The binder covered a surface made mostly of loops on an F-box domain-containing protein from Hibiscus. A nonpolar stretch of proline, valine, leucine and methionine ran through this site, with backbone groups open to hydrogen bonding and with aromatic and charged side chains around it. All structures here were predicted, and every verdict on binding was computed from their interfaces rather than measured.

Target sequence: MTTADSSAEETRQQPEKQVPEWSDIPRDIVERVIGYLNWTDRIRIRAVCKAWSTPNHHVPGISKVPWALKINYGEYRLLDPFSGEYIIKDSSIWKEYLVKHFARPCASAYGWILLRKSLFYLQTERLFLYSPFTTEVIKLPDIGVPLPVLPMHQVYAFSLNATSPKCVIFLLHLRRYKINIKLCSAGDHSWKSFEFNCGFDNPCGECAVNAVYAKGVFYCVFTGGQLGAFDVELEEWSILADHPLPGFPTISANLIASGADLWLLNRHVFQSFKLFKFDFSEMRWVYENNLNNRVLFIGTTSFSVAAVGVETSELADTIFCLDGPSYSVRRYGSTYRTSRESQLYRKCSEATEFGMVWIEIPSGGIWRANDLINAA

Starting minibinder, 66 residues: NTKELIKKIKKEFKEKVDKAEFDELEDIARKMLKKAKKHGLSDKELFDLYLFAEKMAKEYLYKKFN

Here is the predicted structure of the unmutated complex.
């Protein structure tokens, strides 16, 4: 019905206190205003008024587009497409794990990055989860064996926010027709290992390309387009799709989970990119003529964002790609770029020594870490 | 000095990759990085070699599918 009488609470309190005060604005109005702002403006509003900087509630995330984590020797930077770059301020864990050694990003989800400490392959490998937004680090147990060096032999994913006790970290290695899967939950003391026959008819030479998590299942795609699934609860491996016919995928394919949907982008060298959606009733990949009003962010881990928000509606059918140090943007079905998406991530075109990875903004997490400093 | 060593290591790696079966690529990459570490290369130089190995492996797979 009418909420006009709720404004009576405002008039009862505000006229008697102080003149003029920004803090006199009702809290629900402040939260509503903040909900319409991008990340940068939220920071600015908080800096202007203390009442707005001390929220009773977490600030809702309205931006669905990821940031980019830029990796240089001795320095990581976060790129917010709207407000610019931030240098990640040191912490004792950061200095020990990230500045002293190269840590390779392996997967990204929920504002966390799975990192592999590079001891250059002479010692037991270490994996850890890191959030640049909160500066938290979760160390994972020693695996006890060397991990594969080359990316086509080892794929990574994790299932939930790293702070969840139910978060599962997933490693898959394919060699000589054997699938080796290792699992660890946050807080575990060791890794659980599984071995399966790969179930492919193809000769040796197939490799794992990408893995994603959706709804209790880790999905992995292989170079032939084969799709495998590991059910976390059942601890079972299944082959869902043998492979697409000739002319489908190379090592340059990316798997994307979006709700109940599973997408595969084939980035062909001599053709436009081809998108496929997995049909779970027929257990096959189905070619898609468009991105269905979505934006794709392709990289170490790939994300799909609906083009329905304030920040994304202009980006429909756009694909933003990070491939090592390389950055490119294109529209699905063509090579034309729009000027808007080019401006949003323009600094991804600047050289980085060791590459970039997409990172999601945490949906319910801590915002502004004291360890971020805007780079001029 | 180290630039010439790095060039030699990259050349030897590429020659081994060109002759290799797919199942041998991991062992070749691992041996190259171990050798480079023993020669005292910096962490930055070792990461450069890692990126080169990744590039060569991707090119190998691209040729395989064409």
């Amino acid at each position: 019905m009418t909420t006009a009488d709720s404004s009576a609470e405002e008039t009862r309190q505000q006229p008697e206190k102080q003149v003029p005060e920004w803090s006199d604005i009702p809290r629900d109005i402040v939260e509503r205003v903040i909900g319409y702002l991008n990340w940068t403006d939220r920071i600015r509003i908080r800096a202007v008024c203390k009442a707005w900087s001390t929220p009773n509630h977490h600030v809702p995330g309205i931006s669905k587009v990821p940031w980019a984590l830029k990796i240089n020797y001795g320095e990581y930077r976060l790129l917010d497409p709207f407000s610019g770059e931030y240098i990640i301020k040191d912490s004792s864990i950061w200095k020990e794990y990230l500045v002293k050694h190269f840590a390779r990003p392996c997967a990204s989800a929920y504002g966390w990055i799975l990192l592999r400490k590079s001891l250059f392959y002479l010692q037991t490998e270490r994996l850890f989860l890191y959030s640049p937004f909160t500066t938290e680090v979760i160390k994972l147990p020693d695996i006890g064996v060397p991990l594969p060096v080359l990316p086509m032999h080892q794929v990574y994913a994790f299932s939930l926010n790293a702070t969840s006790p139910k978060c599962v970290i997933f490693l898959l290695h394919l060699r000589r027709y054997k699938i080796n899967i290792k699992l660890c939950s946050a807080g575990d003391h060791s890794w659980k290992s599984f071995e399966f026959n790969c179930g492919f008819d193809n000769p040796c030479g197939e490799c794992a390309v990408n893995a994603v998590y959706a709804k209790g299942v880790f999905y992995c795609v292989f170079t032939g387009g084969q799709l495998g699934a590991f059910d976390v609860e059942l601890e079972e491996w299944s082959i869902l799709a043998d492979h697409p016919l000739p002319g489908f995928p190379t090592i340059s394919a990316n798997l994307i989970a979006s709700g109940a949907d599973l997408w595969l982008l084939n980035r062909h060298v001599f053709q436009s990119f081809k998108l496929f959606k997995f049909d779970f009733s027929e257990m096959r990949w189905v070619y898609e003529n468009n991105l269905n009003n979505r934006v794709l962010f392709i990289g170490t881990t790939s994300f799909s964002v609906a083009a329905v928000g304030v920040e994304t509606s202009e980006l429909a059918d756009t694909i933003f790609c990070l491939d090592g140090p390389s950055y490119s943007v294109r529209r699905y079905g063509s090579t034309y770029r729009t000027s808007r998406e080019s401006q949003l991530y323009r600094k991804c075109s600047e050289a980085t020594e060791f590459g970039m990875v997409w990172i999601e903004i945490p949906s319910g997490g801590i915002w502004r870490a004291n360890d971020l400093i805007n780079a001029a | 000095n180290t630039k010439e060593l790095i060039k030699k290591i990259k050349k030897e790696f590429k020659e081994k990759v060109d002759k290799a079966e797919f199942d041998e690529l991991e062992d070749i990459a691992r041996k190259m990085l171990k050798k480079a570490k023993k020669h005292g290369l910096s962490d930055k130089e070792l990461f450069d070699l890692y990126l080169f190995a990744e590039k060569m492996a991707k090119e190998y797979l691209y040729k395989k599918f064409n």

The binder met the target with its second and third helices. Each step edited the template, meaning the best design so far.

## Step 1: Asp43Ser/Leu46Asn

Asp43Ser/Leu46Asn, in helix 3, was predicted to be neutral, and the template stayed unchanged. Serine rested against target Phe102 as aspartate had. Binder Leu46 had only grazed target Phe120, so little was apparently lost when asparagine found no lasting partner.

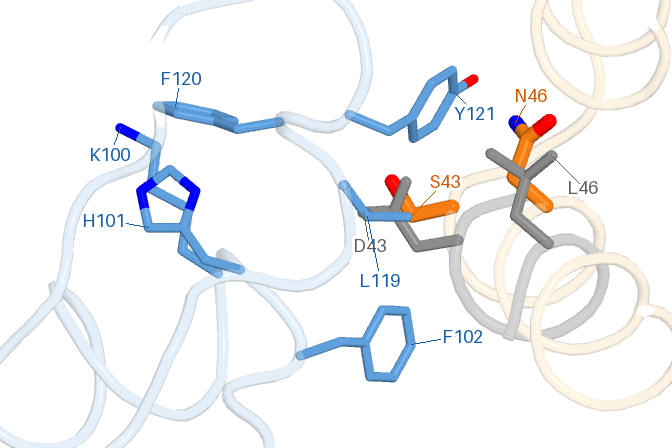
Asp43Ser/Leu46Asn near target Phe102 and Phe120, with old side chains gray, new ones orange and target residues blue. The close-ups each come from a single predicted structure, whose polar contacts are dashed; the description keeps to bonds found in a majority of the models.

## Step 2: Phe22Pro

The prediction for Phe22Pro, in helix 2, was also neutral, and the edit was not kept. The phenyl ring had lain against target Met152, His153, Gly205 and Cys207, whereas proline reached only Gly205. Binder Phe65 meanwhile gained target Pro249. Either that compensated, or the ring mattered less than its many neighbours suggested.

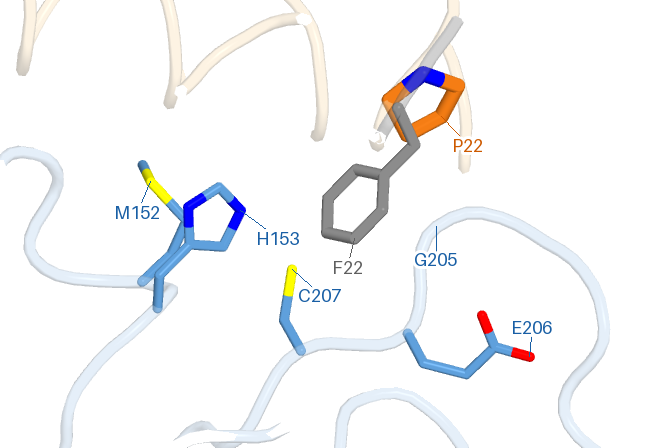
Phe22Pro beside target Met152, His153, Gly205 and Cys207.

## Step 3: Asp23Tyr

Asp23Tyr, in helix 2, was predicted to be beneficial and entered the template. Aspartate had brushed target Arg175 and Arg176, and tyrosine merely brushed Arg176, so local contacts explained little. Farther away, binder Asp43 gained packing with target Leu119, and binder Phe47 with target Arg104 and Ser118, while binder Tyr50 lost its hydrogen bond to that arginine. The benefit may have come from a resettling of helix 3.

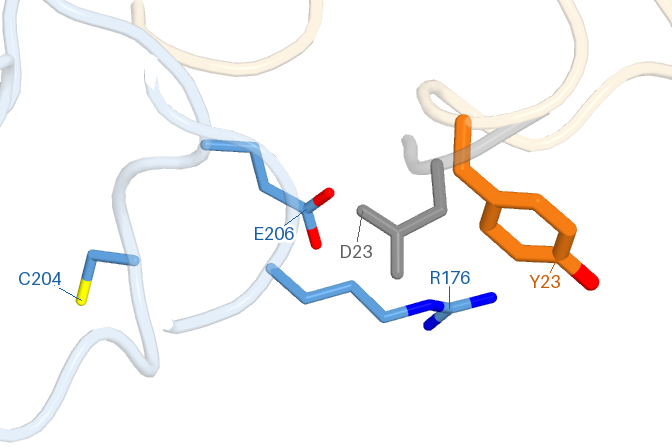
Asp23Tyr with target Arg176, Cys204 and Glu206.

## Step 4: Asp43Ala/Lys44His

Asp43Ala/Lys44His, early in helix 3, came out as deleterious in the prediction and was dropped. Alanine still touched target Phe102 but gave up aspartate's contact with target Leu119 and its hydrogen bond to target Tyr121. Histidine lay against Phe102, whereas lysine had reached target Tyr73. A methyl group cannot accept a hydrogen bond, which was a plausible cost, though the histidine may have contributed.

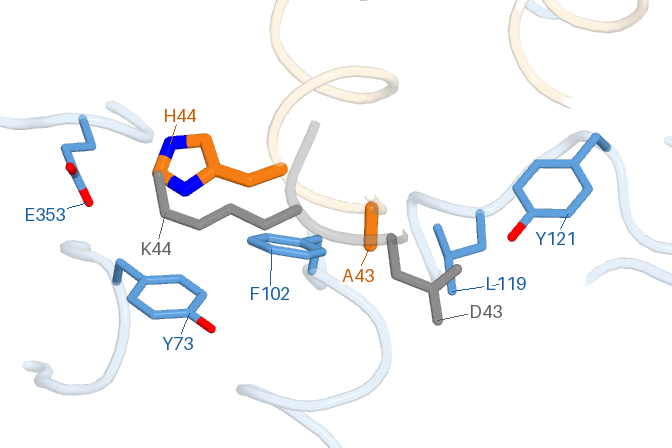
Asp43Ala/Lys44His among target Tyr73, Phe102, Leu119 and Tyr121.

## Step 5: Phe22Ile/Lys34Ala

In helix 2, Phe22Ile/Lys34Ala made no appreciable predicted difference, so the template stood. Isoleucine exchanged the ring's contacts with target Met152, His153 and Cys207 for Gly205, and alanine lost lysine's faint touch on target Phe120. Again, binder position 22 seemed not to need an aromatic ring.

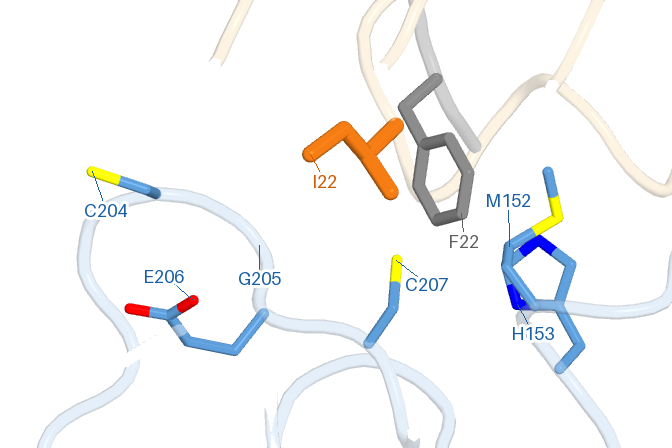
Phe22Ile near target Met152, His153, Gly205 and Cys207.

## Step 6: Phe22His/Leu46Met

Phe22His/Leu46Met, spanning both helices, was predicted to be deleterious and was set aside. Histidine hydrogen-bonded to the backbone of target Gly205, and methionine settled against target Phe120, which leucine had only skimmed. However, binder Asp43 lost target Leu119, and binder Phe47 lost target Arg104 and Ser118. Since removing the phenyl ring had been tolerated before, this disturbance of helix 3 was a likelier cause, though either edit could have produced it.

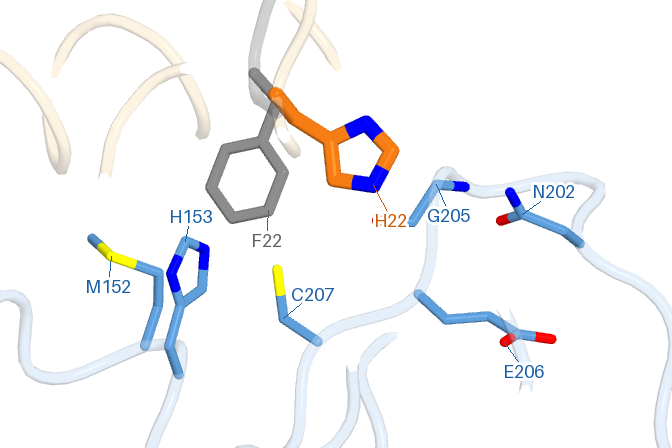
Phe22His with target Met152, His153 and Gly205.

## Step 7: Phe47Met/Leu51Pro

A strongly deleterious effect was predicted for Phe47Met/Leu51Pro, and the pair was discarded. Binder Phe47 had spanned target Phe102, Arg104, Ser118 and Phe354, but methionine retained only Phe102. Proline lost leucine's contact with Phe354 and, lacking a backbone amide hydrogen, may also have distorted helix 3. These costs could not be separated.

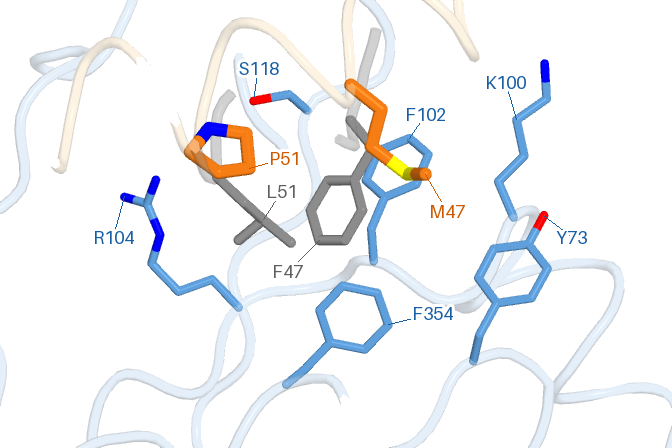
Phe47Met/Leu51Pro facing target Phe102, Arg104, Ser118 and Phe354.

## Step 8: Tyr50Gln/Leu51Ile

Tyr50Gln/Leu51Ile, in helix 3, was predicted to be beneficial, and both edits were carried forward. Tyrosine had leaned on target Val149 and bonded to its backbone. Glutamine instead hydrogen-bonded to the backbone of target Ser118 and Phe120, while binder Leu33 took up packing against Val149. Position 51 moved from target Phe354 to Glu353. An amide can both donate and accept hydrogen bonds, which probably suited this loop, although neither edit was tested alone.

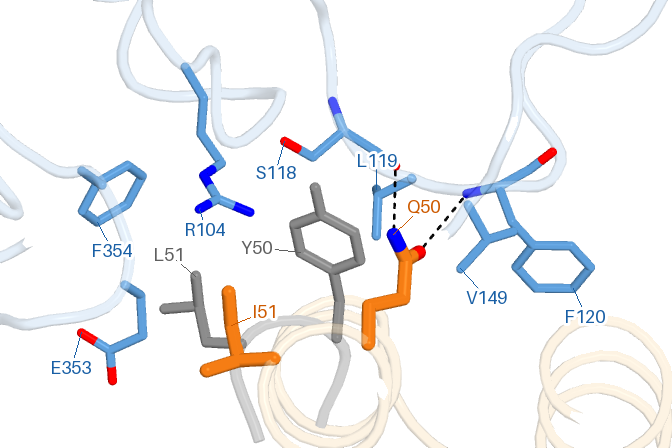
Tyr50Gln/Leu51Ile with target Ser118, Phe120, Val149, Glu353 and Phe354.

## Step 9: Leu33Ile/Asp48Tyr

Leu33Ile/Asp48Tyr was deleterious by prediction and left the template as it was. In helix 2, leucine had bridged target Phe120 and Val149, whereas isoleucine touched Phe120 and Tyr121. In helix 3, tyrosine replaced a scarcely engaged aspartate, bonding to target Glu353 and lying against Phe354. Those gains were perhaps outweighed by losses, including binder Tyr23 against target Arg176 and binder Lys37 against target Phe120.

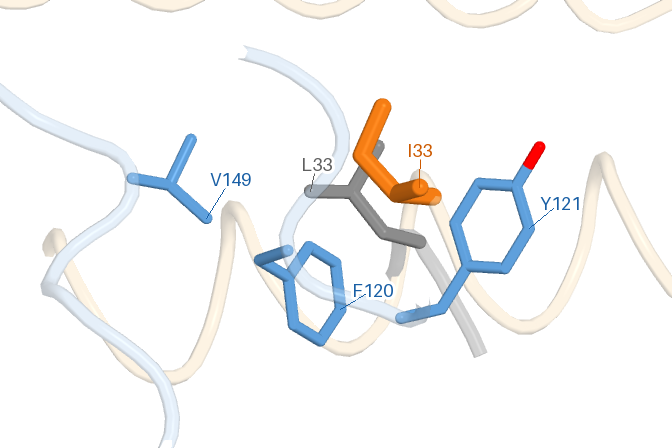
Leu33Ile beside target Phe120, Tyr121 and Val149.

## Step 10: Leu33Trp

The single edit Leu33Trp was predicted to be deleterious and was not adopted. The indole met target Leu119 and Tyr121 instead of Phe120 and Val149. Along the same helix, binder Arg30 lost its hydrogen bond to the backbone of target Leu147, and binder Lys34 and Lys37 lost contacts with target Phe120 and Tyr121, respectively. Tryptophan's bulk probably displaced its neighbours.

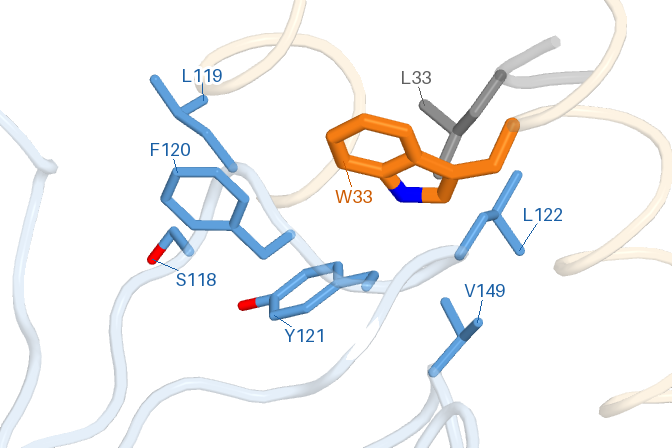
Leu33Trp among target Leu119, Phe120, Tyr121 and Val149.

## Step 11: Gln50Lys/Ile51Tyr

For Gln50Lys/Ile51Tyr the predicted effect was deleterious, and neither edit was retained. Lysine touched target Val149 but lacked glutamine's bonds to the loop backbone, and it brought positive charge close to target Arg104 and Arg116. Tyrosine lay against target Phe354 rather than Glu353. Repulsion and lost hydrogen bonds offered a reasonable explanation, without ruling out a cost from tyrosine.

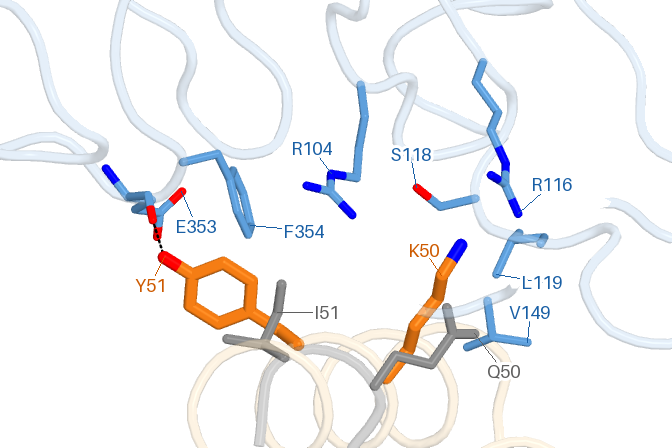
Gln50Lys/Ile51Tyr near target Arg104, Arg116, Val149 and Phe354.

## Step 12: Glu26Ser/Ile51Leu

Glu26Ser/Ile51Leu was predicted to be beneficial and gave the new template. In helix 2, serine preserved glutamate's contact with target Pro148 and its hydrogen bonds to the backbone of target Val149 and Leu150, and added a bond to target His153. Binder Phe22 also bonded to His153 through its backbone, and binder Tyr23 gained target Arg175. The restored leucine only skimmed target Arg104. The shorter serine may have seated helix 2 more snugly, but its share was not isolated.

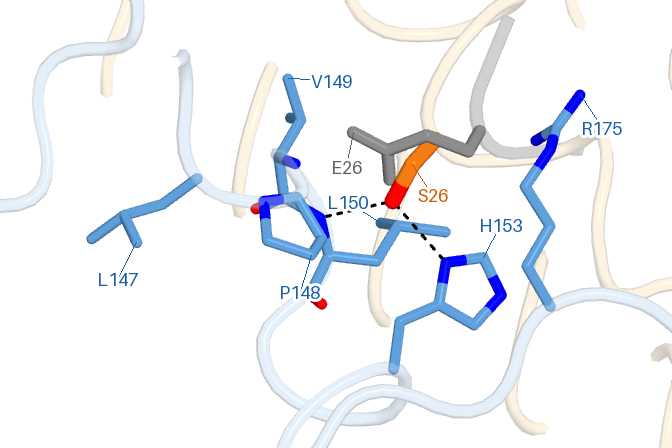
Glu26Ser with target Pro148, Val149, Leu150 and His153.

## Step 13: Leu33Ala/Ala57Lys

Leu33Ala/Ala57Lys was predicted to be severely deleterious and was rejected. The binder could no longer be placed reliably, so there were no new contacts to read. Previously, leucine had rested on target Phe120, and alanine, in helix 3, had sat just within reach of target Leu150 and Met152. Lost packing, a long charged chain beside nonpolar residues, or both could have been responsible.

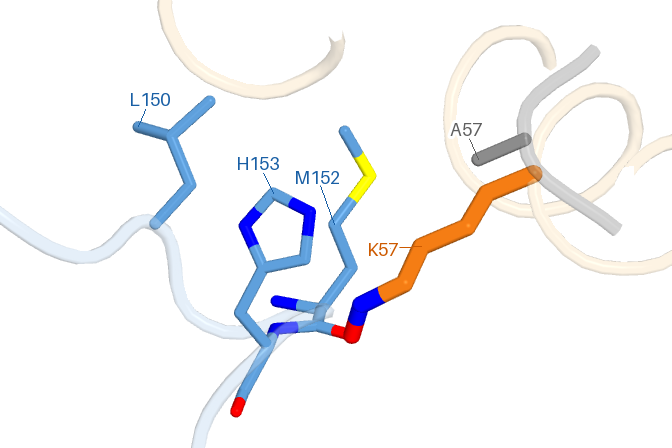
Ala57Lys near target Leu150, Met152 and His153.

## Step 14: Ala57Gly/Lys58Gly

Ala57Gly/Lys58Gly had a deleterious predicted effect, and the template was retained. Lysine's packing against target Met152 and Ile251 dwindled to a light touch, and position 57 lost its slight contact with target Leu150. Binder Phe22, Leu61 and Lys64 all lost packing with target Glu206. Adjacent glycines make a backbone flexible and may have loosened helix 3.

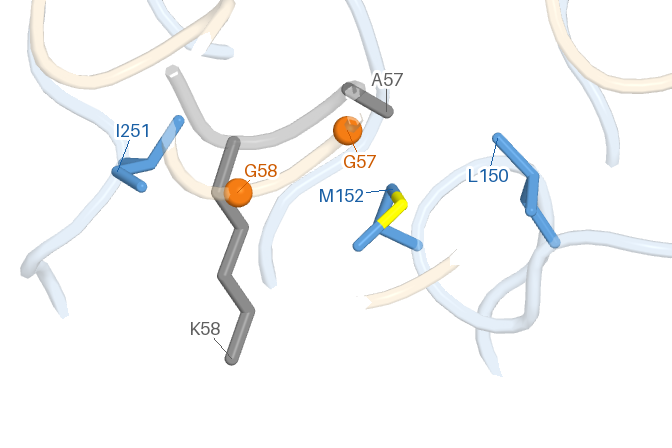
Ala57Gly/Lys58Gly beside target Leu150, Met152 and Ile251.

## What the target wanted

The best design came from step 12 and carried Asp23Tyr/Glu26Ser/Tyr50Gln, with position 51 back at leucine. Its predicted binding was far better than that of the start, and its interface was modelled with confidence.

Final sequence: NTKELIKKIKKEFKEKVDKAEFYELSDIARKMLKKAKKHGLSDKELFDLQLFAEKMAKEYLYKKFN

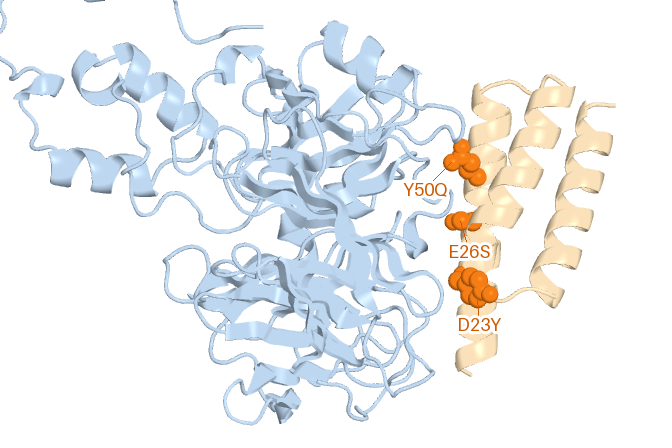
The final complex, with the target pale blue, the binder pale orange and side chains that differ from the start as orange spheres.

On helix 2, the predictions favored tyrosine at 23 against target Arg175 and Arg176, and a small hydrogen-bonding residue at 26 beside target Val149, Leu150 and His153. Leucine suited position 33, against target Phe120. Binder Asp27 paired with target Arg175 and binder Arg30 bonded to the target's loop backbone, though neither was varied. Position 22 tolerated smaller nonpolar residues.

On helix 3, the favored design had aspartate at 43 bonding to target Tyr121, an aromatic ring at 47 against target Phe102 and Phe354, and a neutral amide at 50 for the backbone of target Ser118 and Phe120. Alanine at 57 and lysine at 58 faced target Met152. The unedited binder Glu54 and Lys64 formed salt bridges with target Arg104 and Glu206, respectively, while binder Leu61 and Phe65 added packing.

The predictions argued against tryptophan at 33 and, on the less direct evidence of paired edits, against positive charge at 50, a long charged residue at 57, and proline or adjacent glycines within helix 3.